Researcher: The target is the HigA family addiction module antidote protein from Candidatus Anaerobiospirillum pullistercoris.

Target sequence: MGMYNPPHPGEMLKEFMSDSITVTQLAADLCITRTALSKIVNCKASISPVMAEKLAIAFPFTTPKMWLIWQNDYDLWQIEHDPKKFAAITKNVTPDVLNRAKPDDKPTDDDLDDYI

Starting minibinder: MDEREYIKKFFKALFDFYLGLIDFLKGKPDDSELERFKKFEEILKEGPKDKIGKAEELYEDVKESDDKEEVLEDLIEVFRELIEIVMDKFRKN

Predicted complex (target, then binder):
Amino acid sequence: MGMYNPPHPGEMLKEFMSDSITVTQLAADLCITRTALSKIVNCKASISPVMAEKLAIAFPFTTPKMWLIWQNDYDLWQIEHDPKKFAAITKNVTPDVLNRAKPDDKPTDDDLDDYI
Amino acid sequence: MDEREYIKKFFKALFDFYLGLIDFLKGKPDDSELERFKKFEEILKEGPKDKIGKAEELYEDVKESDDKEEVLEDLIEVFRELIEIVMDKFRKN
């Protein structure tokens, strides 16, 4: 399971930068636009794998995997607090491989719907 | 302090200490690096004492070593380990 109410990784980066590095300066150091970095710092864009690599180079006490895990922790927390969004997803999807040994008996859509 | 605020304060303290150390190594003397390390230690006072002790040892070694790059790389690895321990502490499964 994920972390309870984790911060967006942009919030962590904003705390790194607060009194030390401006958005403009860090964006230049990362070879991205100020707008792209501002979206991440303001938690309006996710950290991509490419961005995770750039951040790990800039802050070598971090790794790309850390940034991606922190983004996943945040995203999963947000998803878990919006459960109705996924109400239509089929629960307990299984292939009907064990039942296909029966001759002339091919599962119908109704049979698959009744499976659980 | 809730877990979210603690995590943010931990990373700010770690980053401030790291930047102070880098400035010191670049010949920008600043008496405040000890204060930054003490703030970092205060955030971690309930944390993994063996890793904190190693970080303290390496911090002092960096200042006196003639191979500062190697000692700094070792300190960076300790920081990575501390980050994993802190984040795993709040990752409930």

Modeller: Every structure and effect on binding here is a computed prediction, not a measurement.

Researcher: Take F79→Q + R80→A, in binder helix 4. Both original residues rest against target F61, and R80 also touches target M66 and hydrogen-bonds to the backbone of target P60.

Modeller: Predicted affinity is far lower, with no reliable placement of the binder. Stripping nonpolar cover from F61 and removing a hydrogen-bond donor could both contribute.

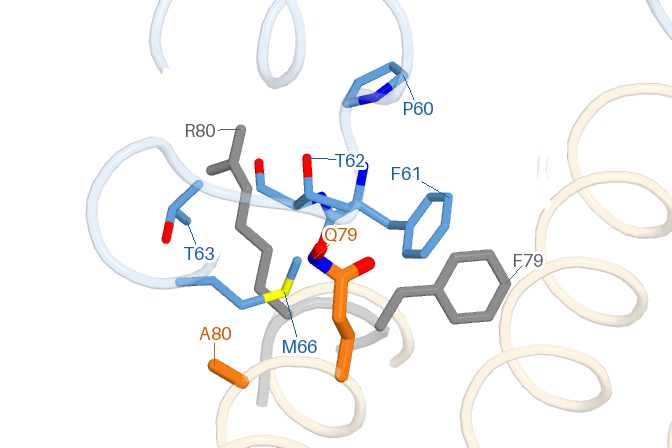
R80→A + F79→Q near target P60, F61 and M66, with old side chains gray, new ones orange and target residues blue. Dashes in these pictures mark polar contacts in a single prediction; the text follows the consensus of the predictions, so the two can differ.

Researcher: What about R4→V + I76→W? Binder R4, in helix 1, touches target P7 and forms a salt bridge with target E11. Binder I76 meets target P60 and F61.

Modeller: Predicted affinity is about the same, so the parent stays. V4 keeps the P7 contact without the bridge, and W76 covers the same residues as isoleucine. The swaps may each be harmless, or may offset each other.

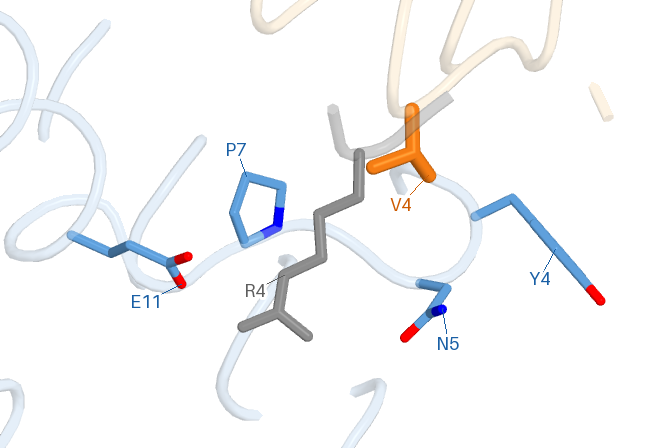
R4→V beside target P7 and E11.

Researcher: And F11→I + R80→L? Binder F11 lies against target M12, F16 and W70, while binder R80 reaches target P60, F61 and M66.

Modeller: The pair is computed to be strongly unfavorable, and the binding geometry becomes uncertain. Leucine lacks arginine's reach and charge, and branched isoleucine may fit awkwardly at 11. Either could be responsible.

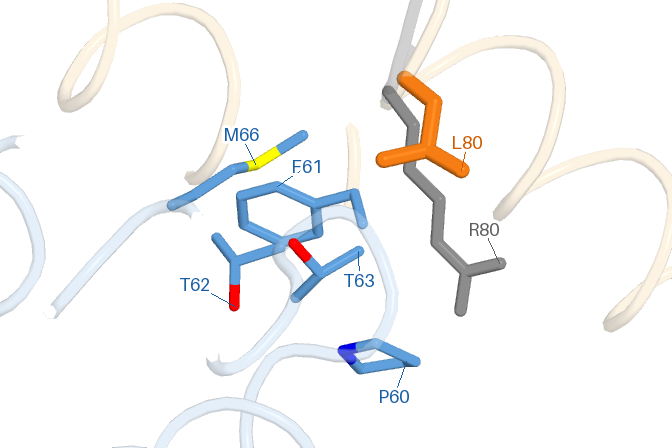
R80→L near target P60, F61 and M66, with the variant overlaid on the parent's pose.

Researcher: Consider K12→R + L19→E in helix 1. Binder K12 touches target E15, hydrogen-bonds to S18 and pairs with D19. Binder L19 only grazes target S20.

Modeller: Predicted affinity is higher, and this becomes the parent. R12 keeps the S18 bond and moves its salt bridge to E15, while binder E19 hydrogen-bonds to S20. Polar partners plausibly suit this acidic, serine-bearing edge, though neither swap can be credited alone.

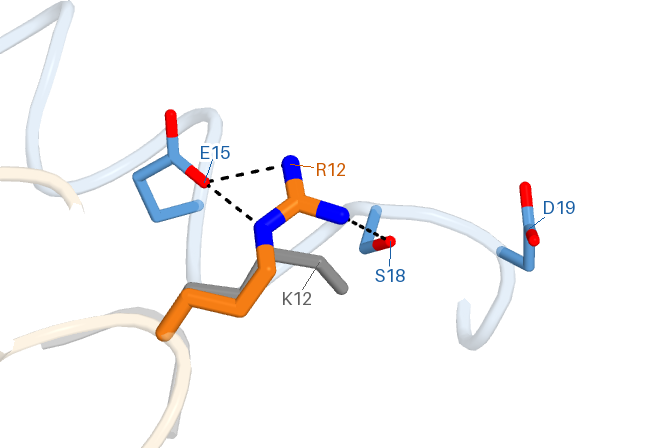
K12→R among target E15, S18 and D19.

Researcher: How does I76→R + F90→W fare? In helix 4, binder I76 touches target P60, and F90 touches target M3.

Modeller: Predicted affinity is much lower. R76 still meets P60, and W90 spreads over target M3, P6 and P7, while binder I7 loses P7. Tryptophan might crowd that neighbor, or charge might be unwelcome beside P60; the contacts don't settle it.

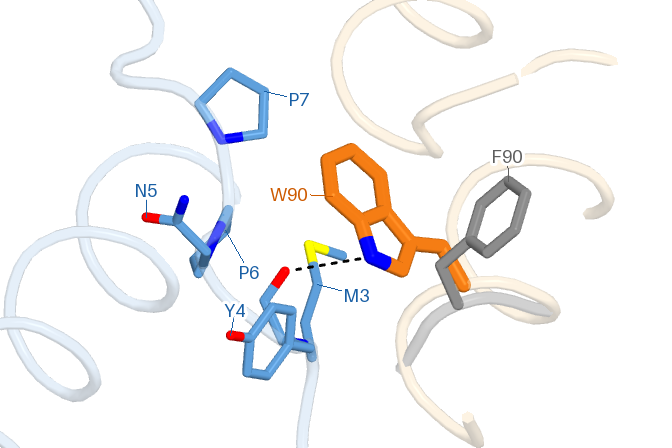
F90→W beside target M3, P6 and P7.

Researcher: Then I7→K + K92→R. Binder I7 sits against target M3 and P7, and K92, in the binder's tail, brushes target M1.

Modeller: This is computed to be very unfavorable, with no dependable pose. Putting charge into the nonpolar contact at 7 seems a likelier cause than the conservative tail swap.

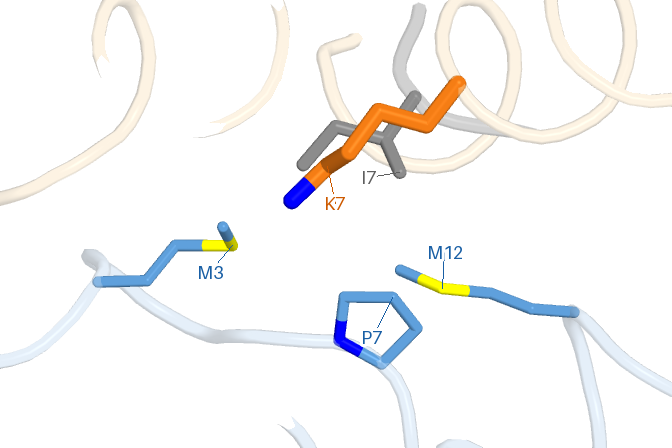
I7→K near target M3, P7 and M12.

Researcher: What of R4→M + Y18→L? Binder R4 touches target P7, bridges to E11 and hydrogen-bonds to N5 and the P6 backbone. Binder Y18 leans on target F61.

Modeller: Predicted affinity falls a long way, and the binder's position is unresolved. Methionine cannot replace arginine's polar bonds, but valine at 4 was tolerated in an earlier variant. That casts some suspicion on losing the ring at 18.

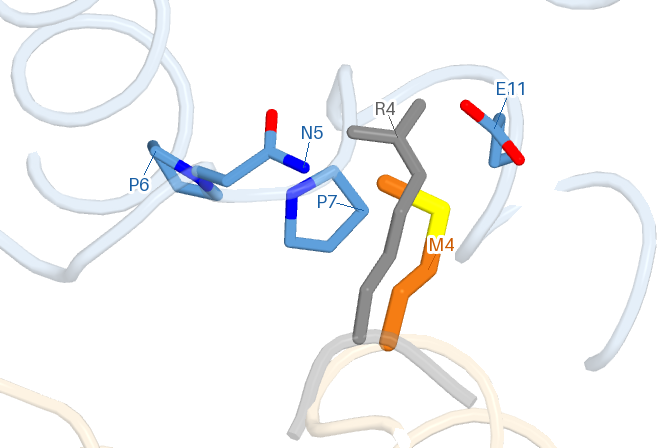
R4→M beside target N5, P6, P7 and E11.

Researcher: Now E3→I + F11→A + F15→A + D23→A, all in helix 1. Binder F11 contacts target M12, F16 and W70, and F15 contacts target F16, S20, F59 and F61. Binder E3 skims target Y4, and D23 has no stable partner.

Modeller: Together they are computed to be favorable, and all are carried forward. A11 still meets M12 and F16, A15 meets F16, and I3 and A23 make no lasting contact. Binder I7 gains target M12, Y18 gains P60 and D16 hydrogen-bonds to S18, though the bond to S20 goes. Small side chains may let the helix settle closer, but removing two acids could also help against an acidic target.

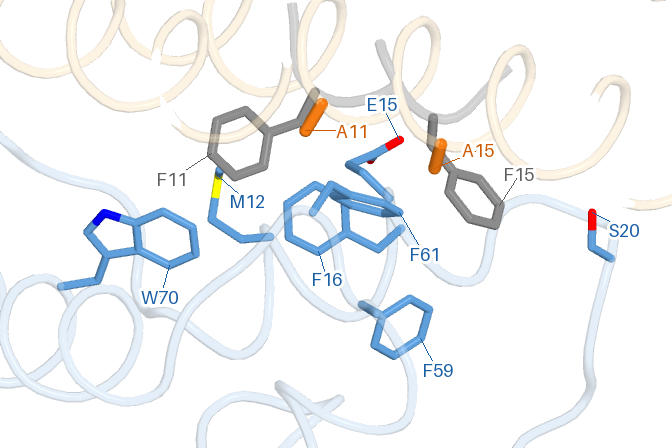
F15→A + F11→A facing target M12, F16, F61 and W70.

Researcher: What happens with R4→K + R80→K? Binder R4 still engages target N5, P7 and E11. Binder R80 bonds to the target's P60 backbone and lies along F61, T63 and M66.

Modeller: Predicted affinity is higher, giving a new parent. K4 retains P7 and the E11 bridge, and K80 retains F61, T63 and M66. Lysine preserves the charge and long stem, but the hydrogen bonds to N5 and P60 disappear, so the contacts don't explain the gain.

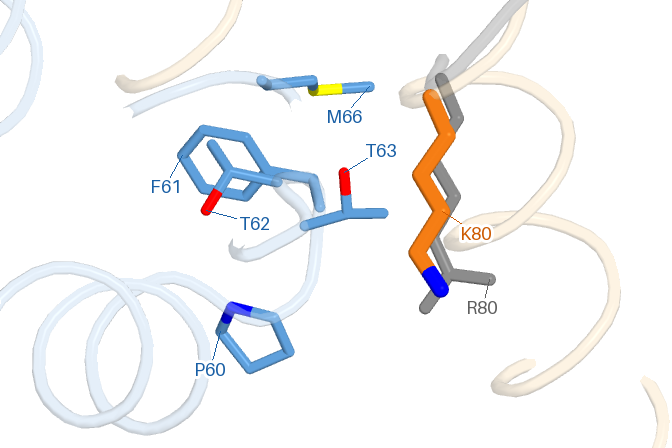
R80→K near target P60, F61, T63 and M66, with the earlier binder overlaid on the variant's pose.

Researcher: Take S32→K + K54→N, in binder helices 2 and 3. Neither original residue consistently touches the target.

Modeller: They are computed to be unfavorable, so the parent stands. The replacements don't engage the target either, and the interface contacts offer no explanation. An effect on the binder's own fold is possible.

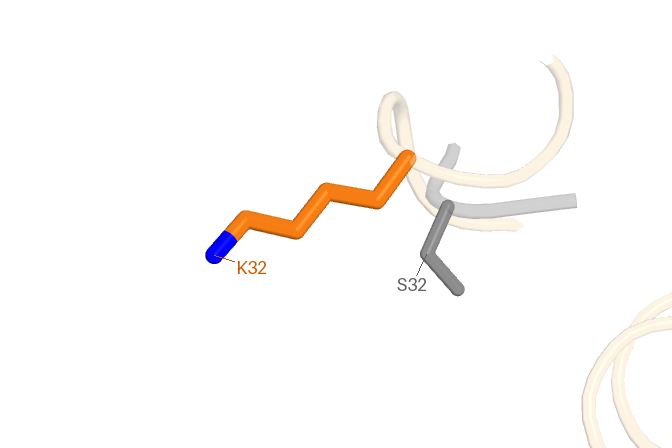
S32→K, with no target residue near enough to show.

Researcher: And R12→E + E19→D? Binder R12 lies against target E15 and forms a salt bridge with it. Binder E19 just brushes target S20.

Modeller: Predicted affinity is lower. Binder E12 now puts negative charge beside E15, and that repulsion probably outweighs the hydrogen bond from binder D19 to S20.

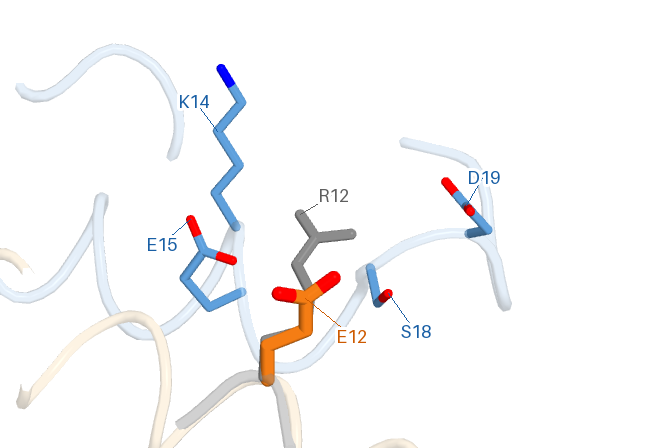
R12→E near target E15, S18 and D19.

Researcher: Consider K4→P + I76→V + F79→L + K80→R. Binder K4 holds target P7 and E11, I76 touches P60, F79 touches F61, and K80 spans F61, T63 and M66.

Modeller: The combination is computed to be unfavorable. Binder P4 touches target N5 instead of P7 and E11, V76 hardly reaches the target, L79 keeps F61, and R80 restores the P60 hydrogen bond. The lost bridge and thinner packing may matter, and proline may disturb the helix, but no cause is isolated.

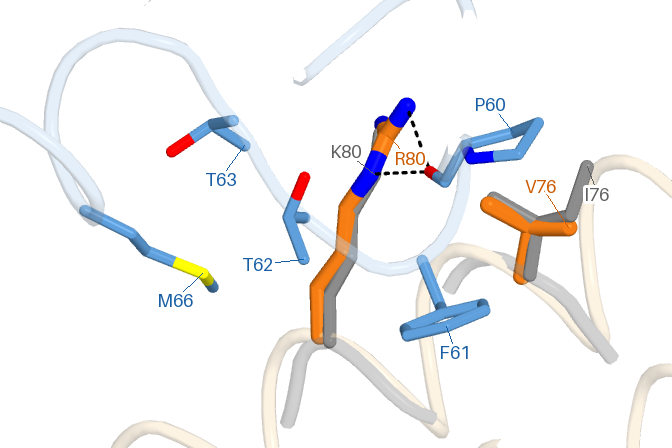
K80→R + I76→V beside target P60, F61 and M66.

Researcher: How about A11→E + F90→W? Binder A11 sits against target M12 and F16, and F90 now lies along target N5, P6 and P7.

Modeller: Predicted affinity is far lower, and no convincing complex emerges. Glutamate would probably bury a charge against nonpolar residues. W90 also featured in an earlier large drop, so it may share the blame.

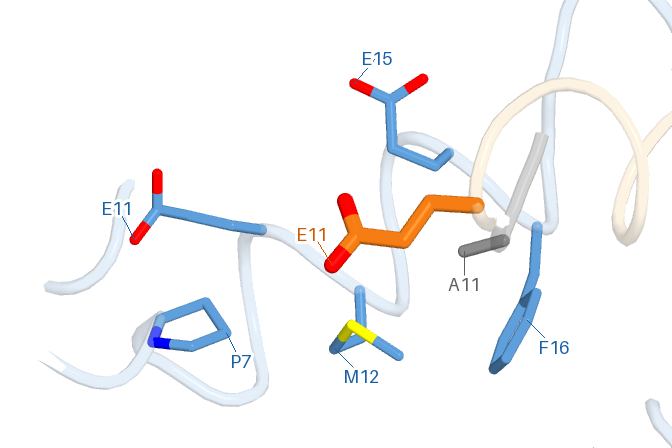
A11→E near target M12, E15 and F16, with the variant overlaid on the parent's pose.

Researcher: Then E35→K + R36→N, in binder helix 2, where neither residue has a regular target partner.

Modeller: Predicted affinity is essentially unchanged, and the parent is kept. The new side chains also stay clear of the target, which probably explains the tolerance.

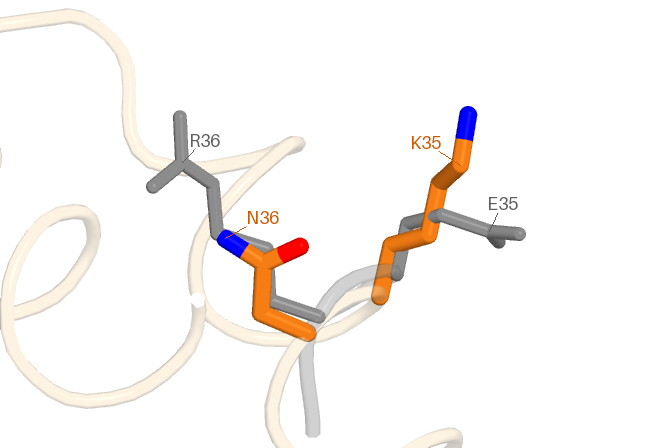
E35→K + R36→N, with no target residue close enough to draw.

Researcher: What of A11→G + K92→N? Binder A11 contacts target M12 and F16, and K92 now rests on target Y4.

Modeller: These are computed to be highly unfavorable. G11 only grazes the target and N92 lets go of Y4. Some contacts form elsewhere, but binder K4 loses its bridge to target E11, K80 loses M66 and I83 loses W70. Glycine may loosen the helix while removing a useful methyl group, though the tail swap could matter too.

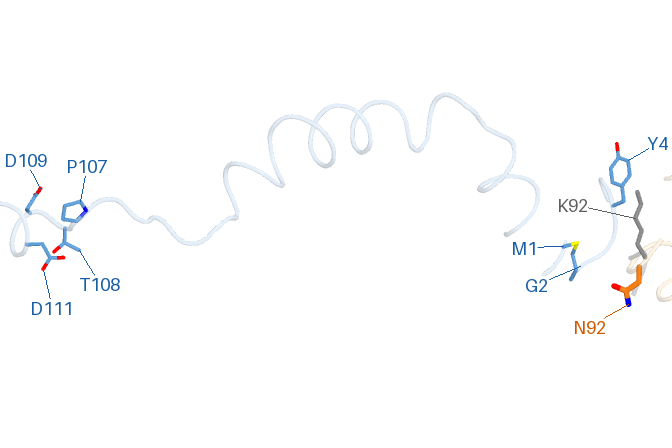
K92→N near target M1, G2 and Y4.

Researcher: And K8→R + K80→F? Binder K8 bridges to target E11 and touches E15, while K80 runs along target F61, T63 and M66.

Modeller: Predicted affinity drops steeply, with no trustworthy pose. R8 preserves the charge, so F80 is the likelier cause. Every variant without lysine or arginine at 80 fares badly, though each carries another swap.

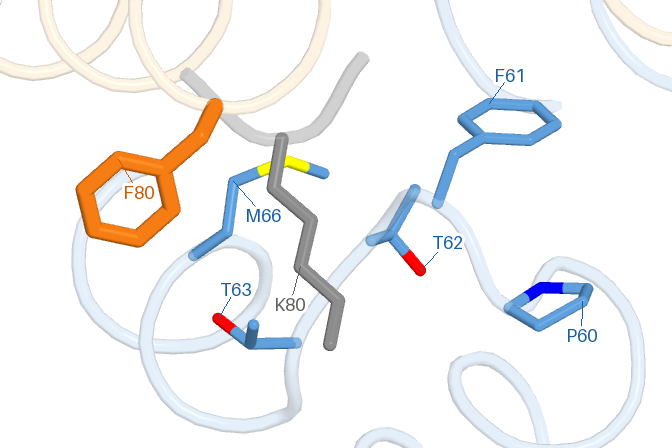
K80→F beside target F61, T63 and M66.

Researcher: Which design is best overall?

Modeller: The parent carrying E3→I + R4→K + F11→A + K12→R + F15→A + L19→E + D23→A + R80→K. Its predicted affinity is far higher than the starting design's, and its interface is modelled confidently.

Final sequence: MDIKEYIKKFARALADFYEGLIAFLKGKPDDSELERFKKFEEILKEGPKDKIGKAEELYEDVKESDDKEEVLEDLIEVFKELIEIVMDKFRKN

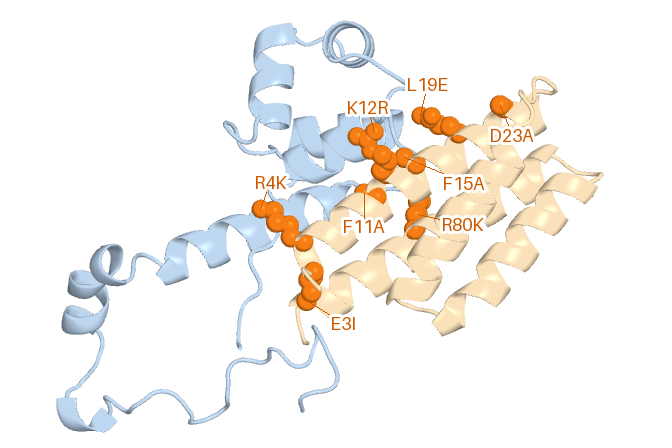
The final complex, with the target pale blue, the binder pale orange and side chains that differ from the start as orange spheres.

Researcher: What does this target want from a binder?

Modeller: The predictions favor helices 1 and 4 covering a nonpolar patch, with charged partners around it. Binder I7 meets target P7 and M12, and alanines at 11 and 15 suit target F16. Binder L14, Y18, F79 and I83 surround target F61, I76 covers P60, I83 and M87 meet W70, and F90 lies along N5 to P7.

Around that patch, they favor positive side chains: binder K4 and K8 for target E11, R12 for E15, and R91 for D73. Position 80 appears to need a long, basic side chain, with lysine in the best design. Binder D16 adds a hydrogen bond to target S18.

They disfavor variants with charge at 7, 11 or 76, glycine or isoleucine at 11, acid at 12, leucine at 18, an uncharged residue at 80 or tryptophan at 90. Because every swap comes in combination, these individual preferences remain inferences.